A nanobody against a Roadblock/LAMTOR2 domain protein

Our target is a Roadblock/LAMTOR2 domain-containing protein from the bacterial candidate phyla. The site is largely helical and joins stretches near the two ends of the chain, mixing small and nonpolar residues with charged ones.

Here is the target: MSGPRLKLALEHDGASRGRHVRDIVEELKRLYGVRGALIVAPDGFVIAAELPGSVEVDSLAALAATLGRELETSATRMGRPSFSTALFSADDGTMFLAASRIGYLVVLAEAQVSVQAIRGALADAIALIEAAWAPGEATG

And here is the starting nanobody: EVQLVESGGGLVQPGRSLTLSCAASGFTSSIIYMGWYRQAPGKQRELVAAIVRRFTRYADSVKGRFTISRDNAKNSIYLQMNSLRPEDTALYYCAALPDGSRDLYWGQGTQVTVSS

Predicted structure:
Amino acid sequence: MSGPRLKLALEHDGASRGRHVRDIVEELKRLYGVRGALIVAPDGFVIAAELPGSVEVDSLAALAATLGRELETSATRMGRPSFSTALFSADDGTMFLAASRIGYLVVLAEAQVSVQAIRGALADAIALIEAAWAPGEATG
Amino acid sequence: EVQLVESGGGLVQPGRSLTLSCAASGFTSSIIYMGWYRQAPGKQRELVAAIVRRFTRYADSVKGRFTISRDNAKNSIYLQMNSLRPEDTALYYCAALPDGSRDLYWGQGTQVTVSS
């Protein structure tokens, strides 16, 4: 779902989905060692962000969307349906990138953070997104 | 086979309490997300409360009145519903998202009716 269509879907389905994604980024931001969090659509549209003032939101969103699309393309070429989580480590921090049905989740973390804890929190956040966007009819 | 079995629904007077239970069985992968949804006649199904390892969610209309909890050993969730109101009248469904699934699994629902 591209940026304008995703924005309309959030507005049409009411504030609950929009509030839901804002809550997710806020909760990720509160984790120990996390500097910020972002959810971005594949076209670069910012869905929700809690980032430090030193971070240019639109630049990070464009980078994350580009990386996410390239990783999905590479996974498809290797015969896999998609990627789940990637991390990019440097001396001064780690960026986590995770895929969901609405786009990509980004976590900016300190270098010494528990990778396992952040990956677990991202898996939980993805499950919340997947449930919120799952098809709505009850089956039984 | 996969099952979600709700229980605990019934008819209660406004201001009273009720506890719903949902037991999950037959899932081959771990269940990361479980939640309670409700649907009143003529209305869309809405999320009431959800739980994952690190996070909970509540609809604004139930915050402070309802509490979700989870027993991982039993693969069960509970919904404690306090200070019930007539607008809480609905069919309440349990839902689960197993790891790797794109779709929720649903129970059959349990009716809650709040009437004077």

None of these binders has been made or tested, so every structure and outcome is a prediction. Numbering runs sequentially along each chain, without an antibody scheme. Each round makes one or two replacements in the best binder so far, the working design, and is compared with it.

Round 1. We begin in the binder's CDR2 loop with R54→W. The arginine rests against target G120 and A121 and forms a salt bridge with D124. As a result of the replacement, predicted affinity is gained, and we keep W54. The tryptophan gives up the salt bridge but retains contact with A121 and a backbone hydrogen bond to D124. Binder R53 gains its own backbone bond to D124, so a better-seated loop may be the reason.

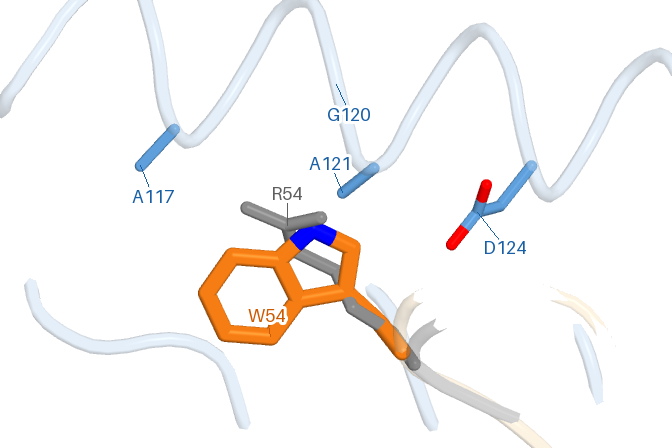
R54→W beside target G120, A121 and D124, with the old side chain gray, the new one orange and target residues blue. The close-ups each come from a single predicted structure, whose polar contacts are dashed; the text goes by what most predictions agree on, which may be fewer bonds.

Round 2. Next comes Y33→L in CDR1, where the tyrosine covers target A127, L128 and A131. The predicted effect is unfavorable for binding, so Y33 stays. Leucine reaches the same residues, and binder Y37 even adds a hydrogen bond to the backbone of target A131. The contacts do not explain the loss.

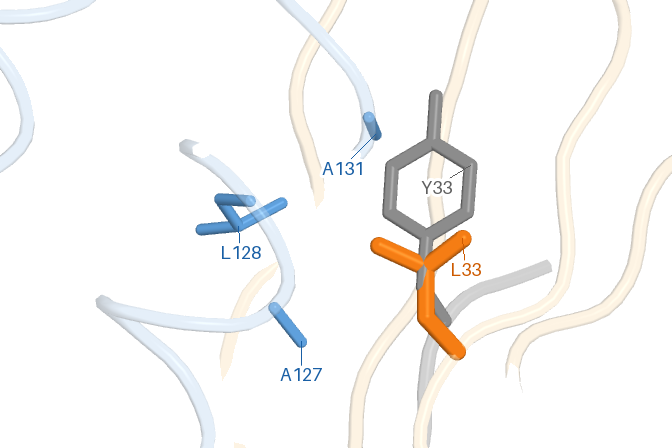
Y33→L beside target A127, L128 and A131.

Round 3. We pair V52→Y in CDR2 with R102→N in CDR3. The valine lies against target D124 and L128, while the arginine makes a backbone hydrogen bond to target R101, close to its like charge. The variant's modelled grip loosens sharply, and we keep neither replacement. No reliable binding arrangement emerges. Tyrosine may be too bulky for the valine's place, but this round cannot separate the two changes.

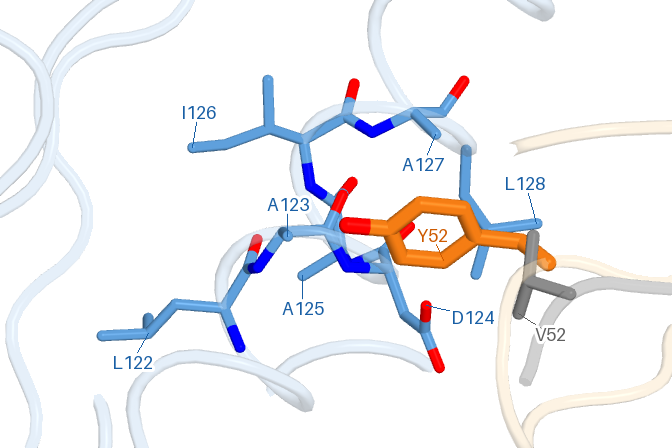
V52→Y laid onto the earlier design's pose, near target D124, A125, A127 and L128.

Round 4. Now take R57→K in CDR2. The arginine touches target H20 and L128 and forms a salt bridge with E27. With this replacement, predicted affinity is lost, and R57 stays. Lysine still touches H20, but leaves L128 and pairs with target D23 instead of E27. Positive charge alone seems insufficient, and arginine's longer reach and flat tip probably matter.

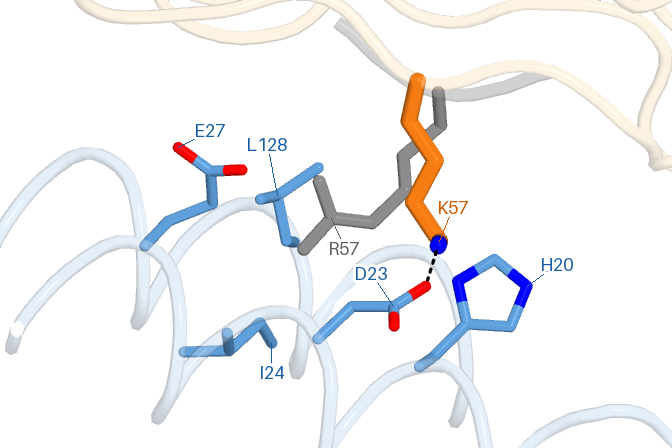
R57→K among target H20, D23, E27 and L128.

Round 5. R53→N changes a CDR2 residue whose backbone hydrogen-bonds to target D124. The computed effect on binding is strongly unfavorable, so we retain R53. The variant cannot be placed on the target with confidence. Asparagine could in principle make the same backbone bond, so perhaps the arginine supports the loop's shape or supplies useful charge near D124.

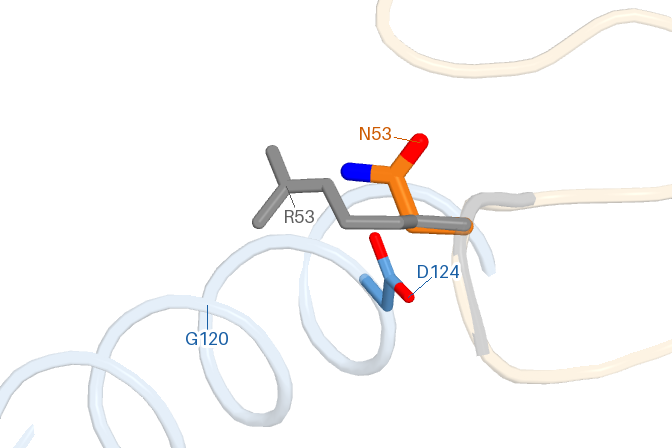
R53→N laid onto the earlier design's pose, near target G120 and D124.

Round 6. Still in CDR2, we try F55→W. The phenylalanine sits against target E27, D124 and L128. The predicted grip tightens, and W55 joins the working design. Tryptophan keeps those contacts and extends to target L28, A121 and A125. Its larger ring system appears to fill the space between the two helical stretches more completely.

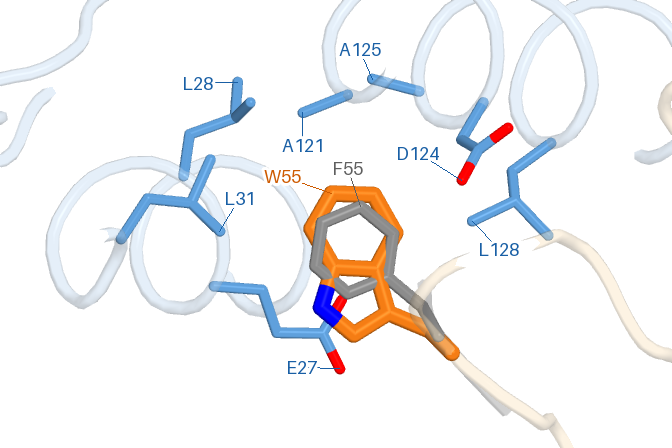
F55→W among target E27, L28, A121, D124, A125 and L128.

Round 7. S30→R alters a CDR1 serine that has no persistent contact with the target. As a result, a great deal of predicted affinity is lost, and S30 stays. The variant has no dependable bound position, and the contacts offer no explanation. One possibility is that a long, charged side chain disturbs the loop.

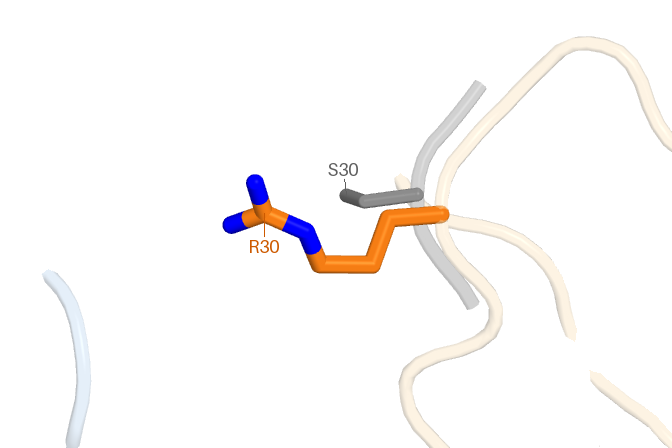
S30→R, with no target residue near enough to be drawn.

Round 8. Here is R102→N on its own. In the current working design, this CDR3 arginine forms a salt bridge with target E130. The expected effect is very unfavorable for binding, so R102 remains. Asparagine makes a backbone hydrogen bond to target R101, the binder shifts, and its R57 loses the salt bridge to target E27. The arginine may therefore help orient the whole interface.

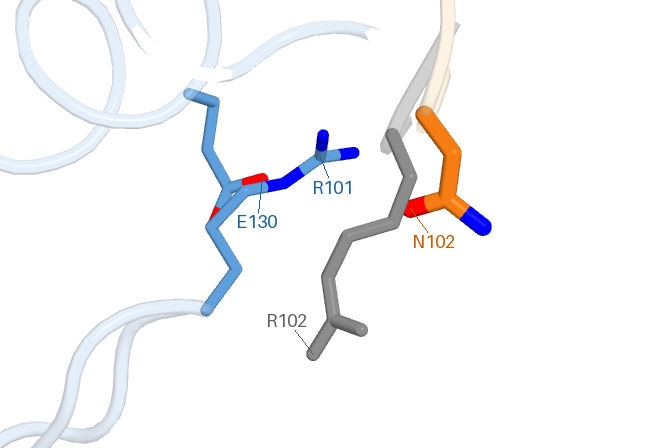
R102→N beside target R101 and E130.

Round 9. We combine R57→M in CDR2 with L97→Q in CDR3. The arginine pairs with target E27 and touches L128, while the leucine rests on target A127. The modelled grip becomes far looser, and both replacements are dropped. No trustworthy complex is predicted. Methionine cannot form the salt bridge, and glutamine brings polarity to a nonpolar contact, so either or both could be responsible.

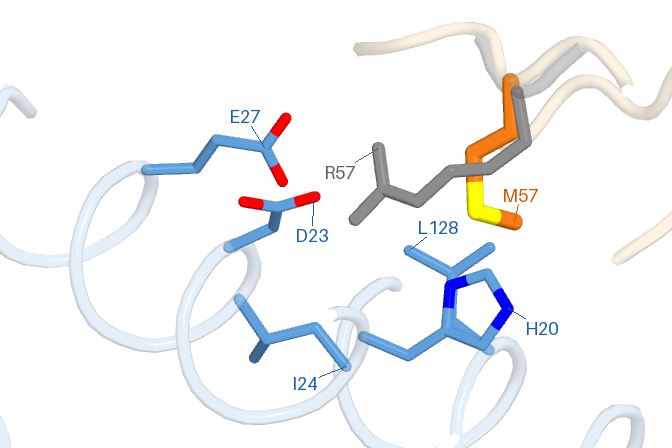
R57→M laid onto the earlier design's pose, near target H20, E27 and L128.

Round 10. W54→D replaces the CDR2 tryptophan, whose backbone hydrogen-bonds to target D124. Predicted affinity falls steeply as a result, and we stay with W54. The variant's placement is uncertain. A plausible cause is repulsion between the new aspartate and D124, which neither arginine nor tryptophan would suffer.

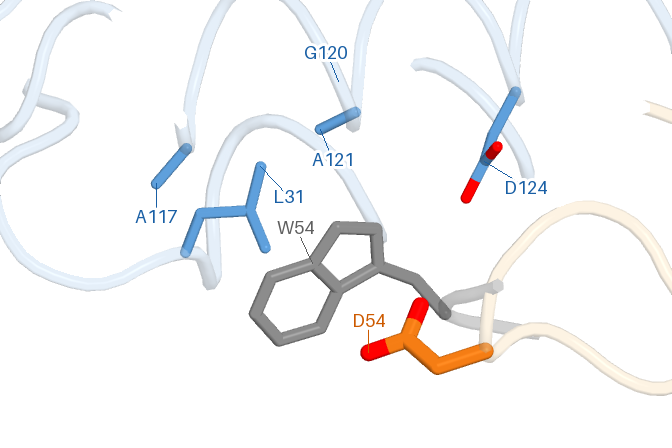
W54→D laid onto the earlier design's pose, near target G120, A121 and D124.

Round 11. With R57→Y we return to the CDR2 arginine that bridges to target E27 and leans on L128. The predicted effect on binding is strongly unfavorable, and R57 is retained. There is no reliable arrangement to inspect. Tyrosine offers a flat surface, but presumably cannot substitute for a flexible side chain that carries positive charge to E27.

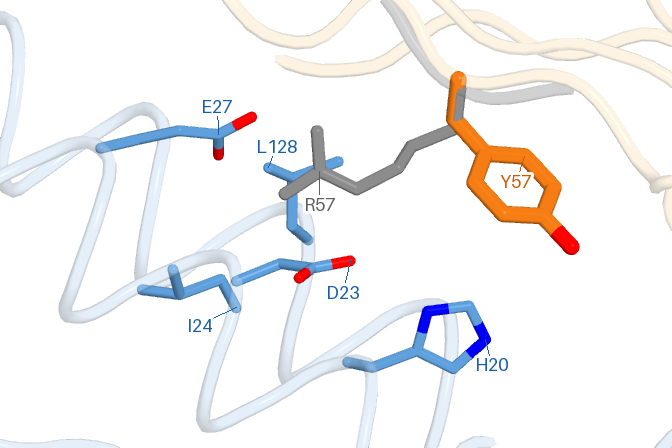
R57→Y laid onto the earlier design's pose, near target H20, E27 and L128.

Round 12. Now we make Y33→L and W54→R together. The CDR1 tyrosine covers target A127, L128 and A131, and the CDR2 tryptophan has its backbone bond to target D124. The computed grip tightens, and we carry both forward. Leucine covers the same patch, while binder Y37 gains a hydrogen bond to the backbone of A131. Arginine keeps the backbone bond, adds a salt bridge to D124, lies along target G120 and A121, and hydrogen-bonds to the G120 backbone. Binder R53 loses its bond to D124. Notice that L33 and R54 were each the less favored option when binder position 55 was phenylalanine. Their value seems to depend on each other or on W55, and we cannot credit either alone.

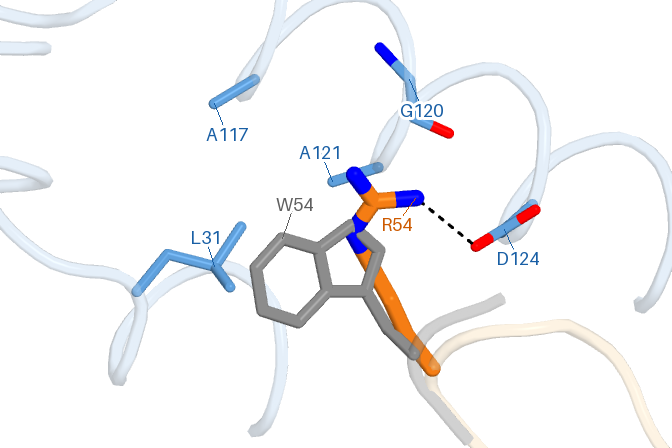
W54→R beside target G120, A121 and D124.

Round 13. R57→N puts a short amide in place of the CDR2 arginine, which now touches target H20 and L128 and pairs with E27. As a result, much of the predicted affinity is lost, so R57 stays. The variant finds no convincing position on the target. Asparagine probably lacks both the reach and the charge this spot favors.

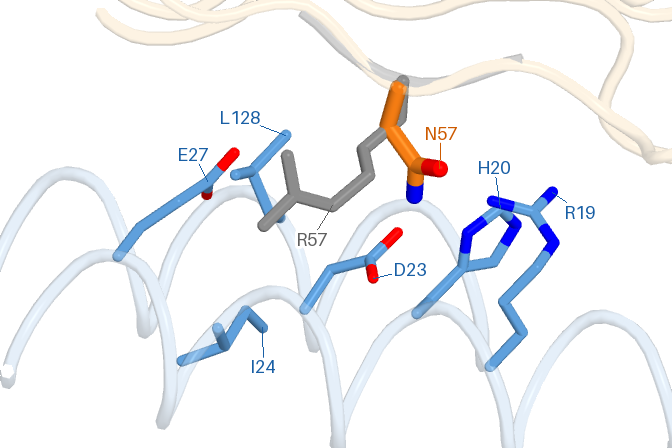
R57→N laid onto the earlier design's pose, near target H20, E27 and L128.

Round 14. We introduce two rings, I32→Y in CDR1 and L104→F in CDR3. The isoleucine contacts target A123 and A127, and the leucine contacts target A134. The modelled effect is very unfavorable for binding, and neither is kept. Tyrosine hydrogen-bonds to target D124, and phenylalanine spreads over target E130, A131 and A134, but binder R54 loses its hold on target G120 and A121. Added bulk at either position may displace CDR2, costing more than the new contacts return.

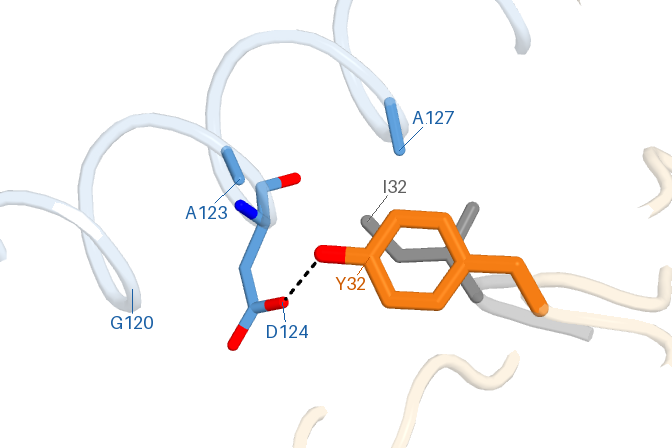
I32→Y beside target A123, D124 and A127.

Round 15. R54→K and R102→K both preserve charge. The CDR2 arginine engages target G120, A121 and D124, while the CDR3 arginine now only grazes target E130. The predicted grip loosens greatly, so both arginines remain. Binder K54 makes no lasting contact, and K102 merely brushes target P81 and E130. Losing the interactions of R54 is a tempting explanation, although the paired change prevents us from isolating it.

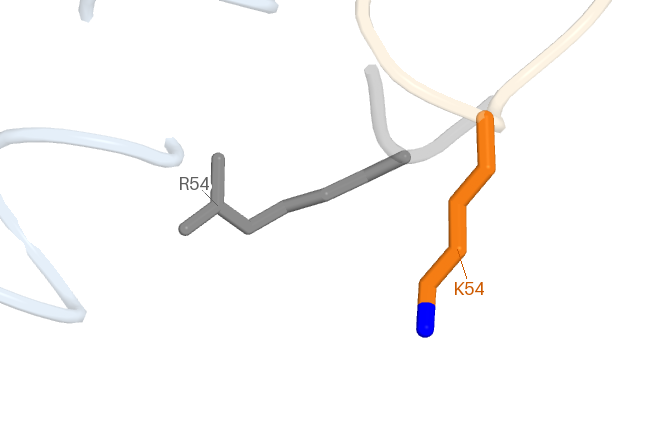
R54→K with the old binder laid onto the new pose, and no target residue near enough to be drawn.

Round 16. W55→I changes the CDR2 tryptophan that spans target E27, L28 and L31 on one side and A121, D124, A125 and L128 on the other. Predicted affinity drops sharply as a result, and W55 stays. Isoleucine reaches only D124, and binder R54 comes away from target G120 and A121. The smaller, branched side chain probably leaves a gap and deprives its neighbor of support.

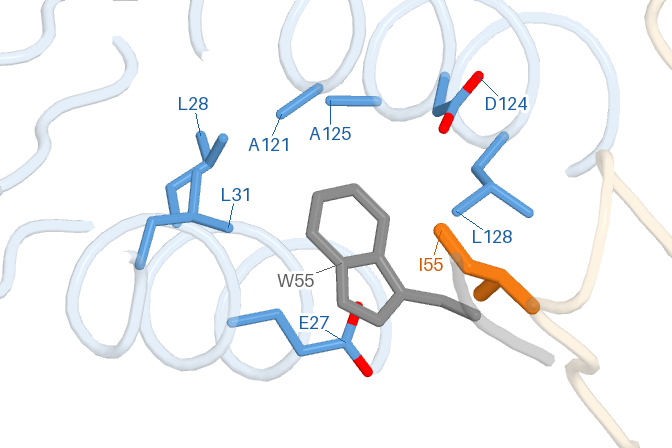
W55→I among target E27, L28, L31, A121, D124, A125 and L128.

The best design overall is that of round 12, which differs from the start by Y33→L and F55→W. It is predicted to bind far better than the start, with a confidently modelled interface.

Its sequence is: EVQLVESGGGLVQPGRSLTLSCAASGFTSSIILMGWYRQAPGKQRELVAAIVRRWTRYADSVKGRFTISRDNAKNSIYLQMNSLRPEDTALYYCAALPDGSRDLYWGQGTQVTVSS

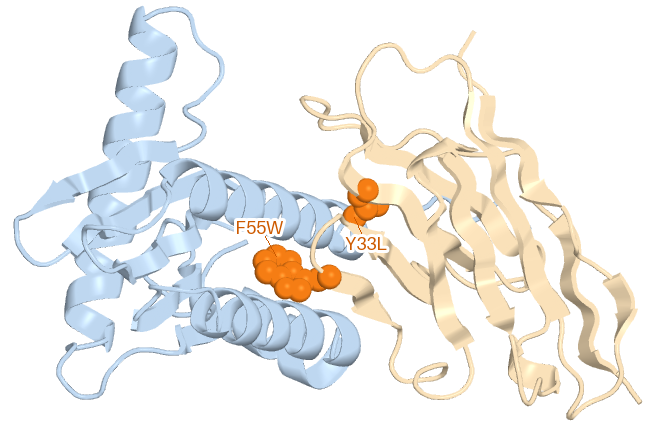
The whole final complex, with the target pale blue, the binder pale orange and side chains that differ from the start as orange spheres.

So what does this target want from a binder? The predictions favor an interface centered on CDR2: a broad tryptophan at 55 between the helical stretches, an arginine at 57 reaching target E27, and, alongside L33 and W55, an arginine at 54 engaging target G120 and D124. Around that core, they favor modest nonpolar side chains at binder positions 32, 33, 52, 97 and 104, lying along the target's alanine-rich surface, though most of that evidence comes from paired replacements. They also favor keeping binder S30, R53 and R102, despite their sparse direct contacts. They argue against negative charge at 54, a smaller side chain at 55, even lysine as a stand-in at 57, and added bulk around the core that unseats CDR2.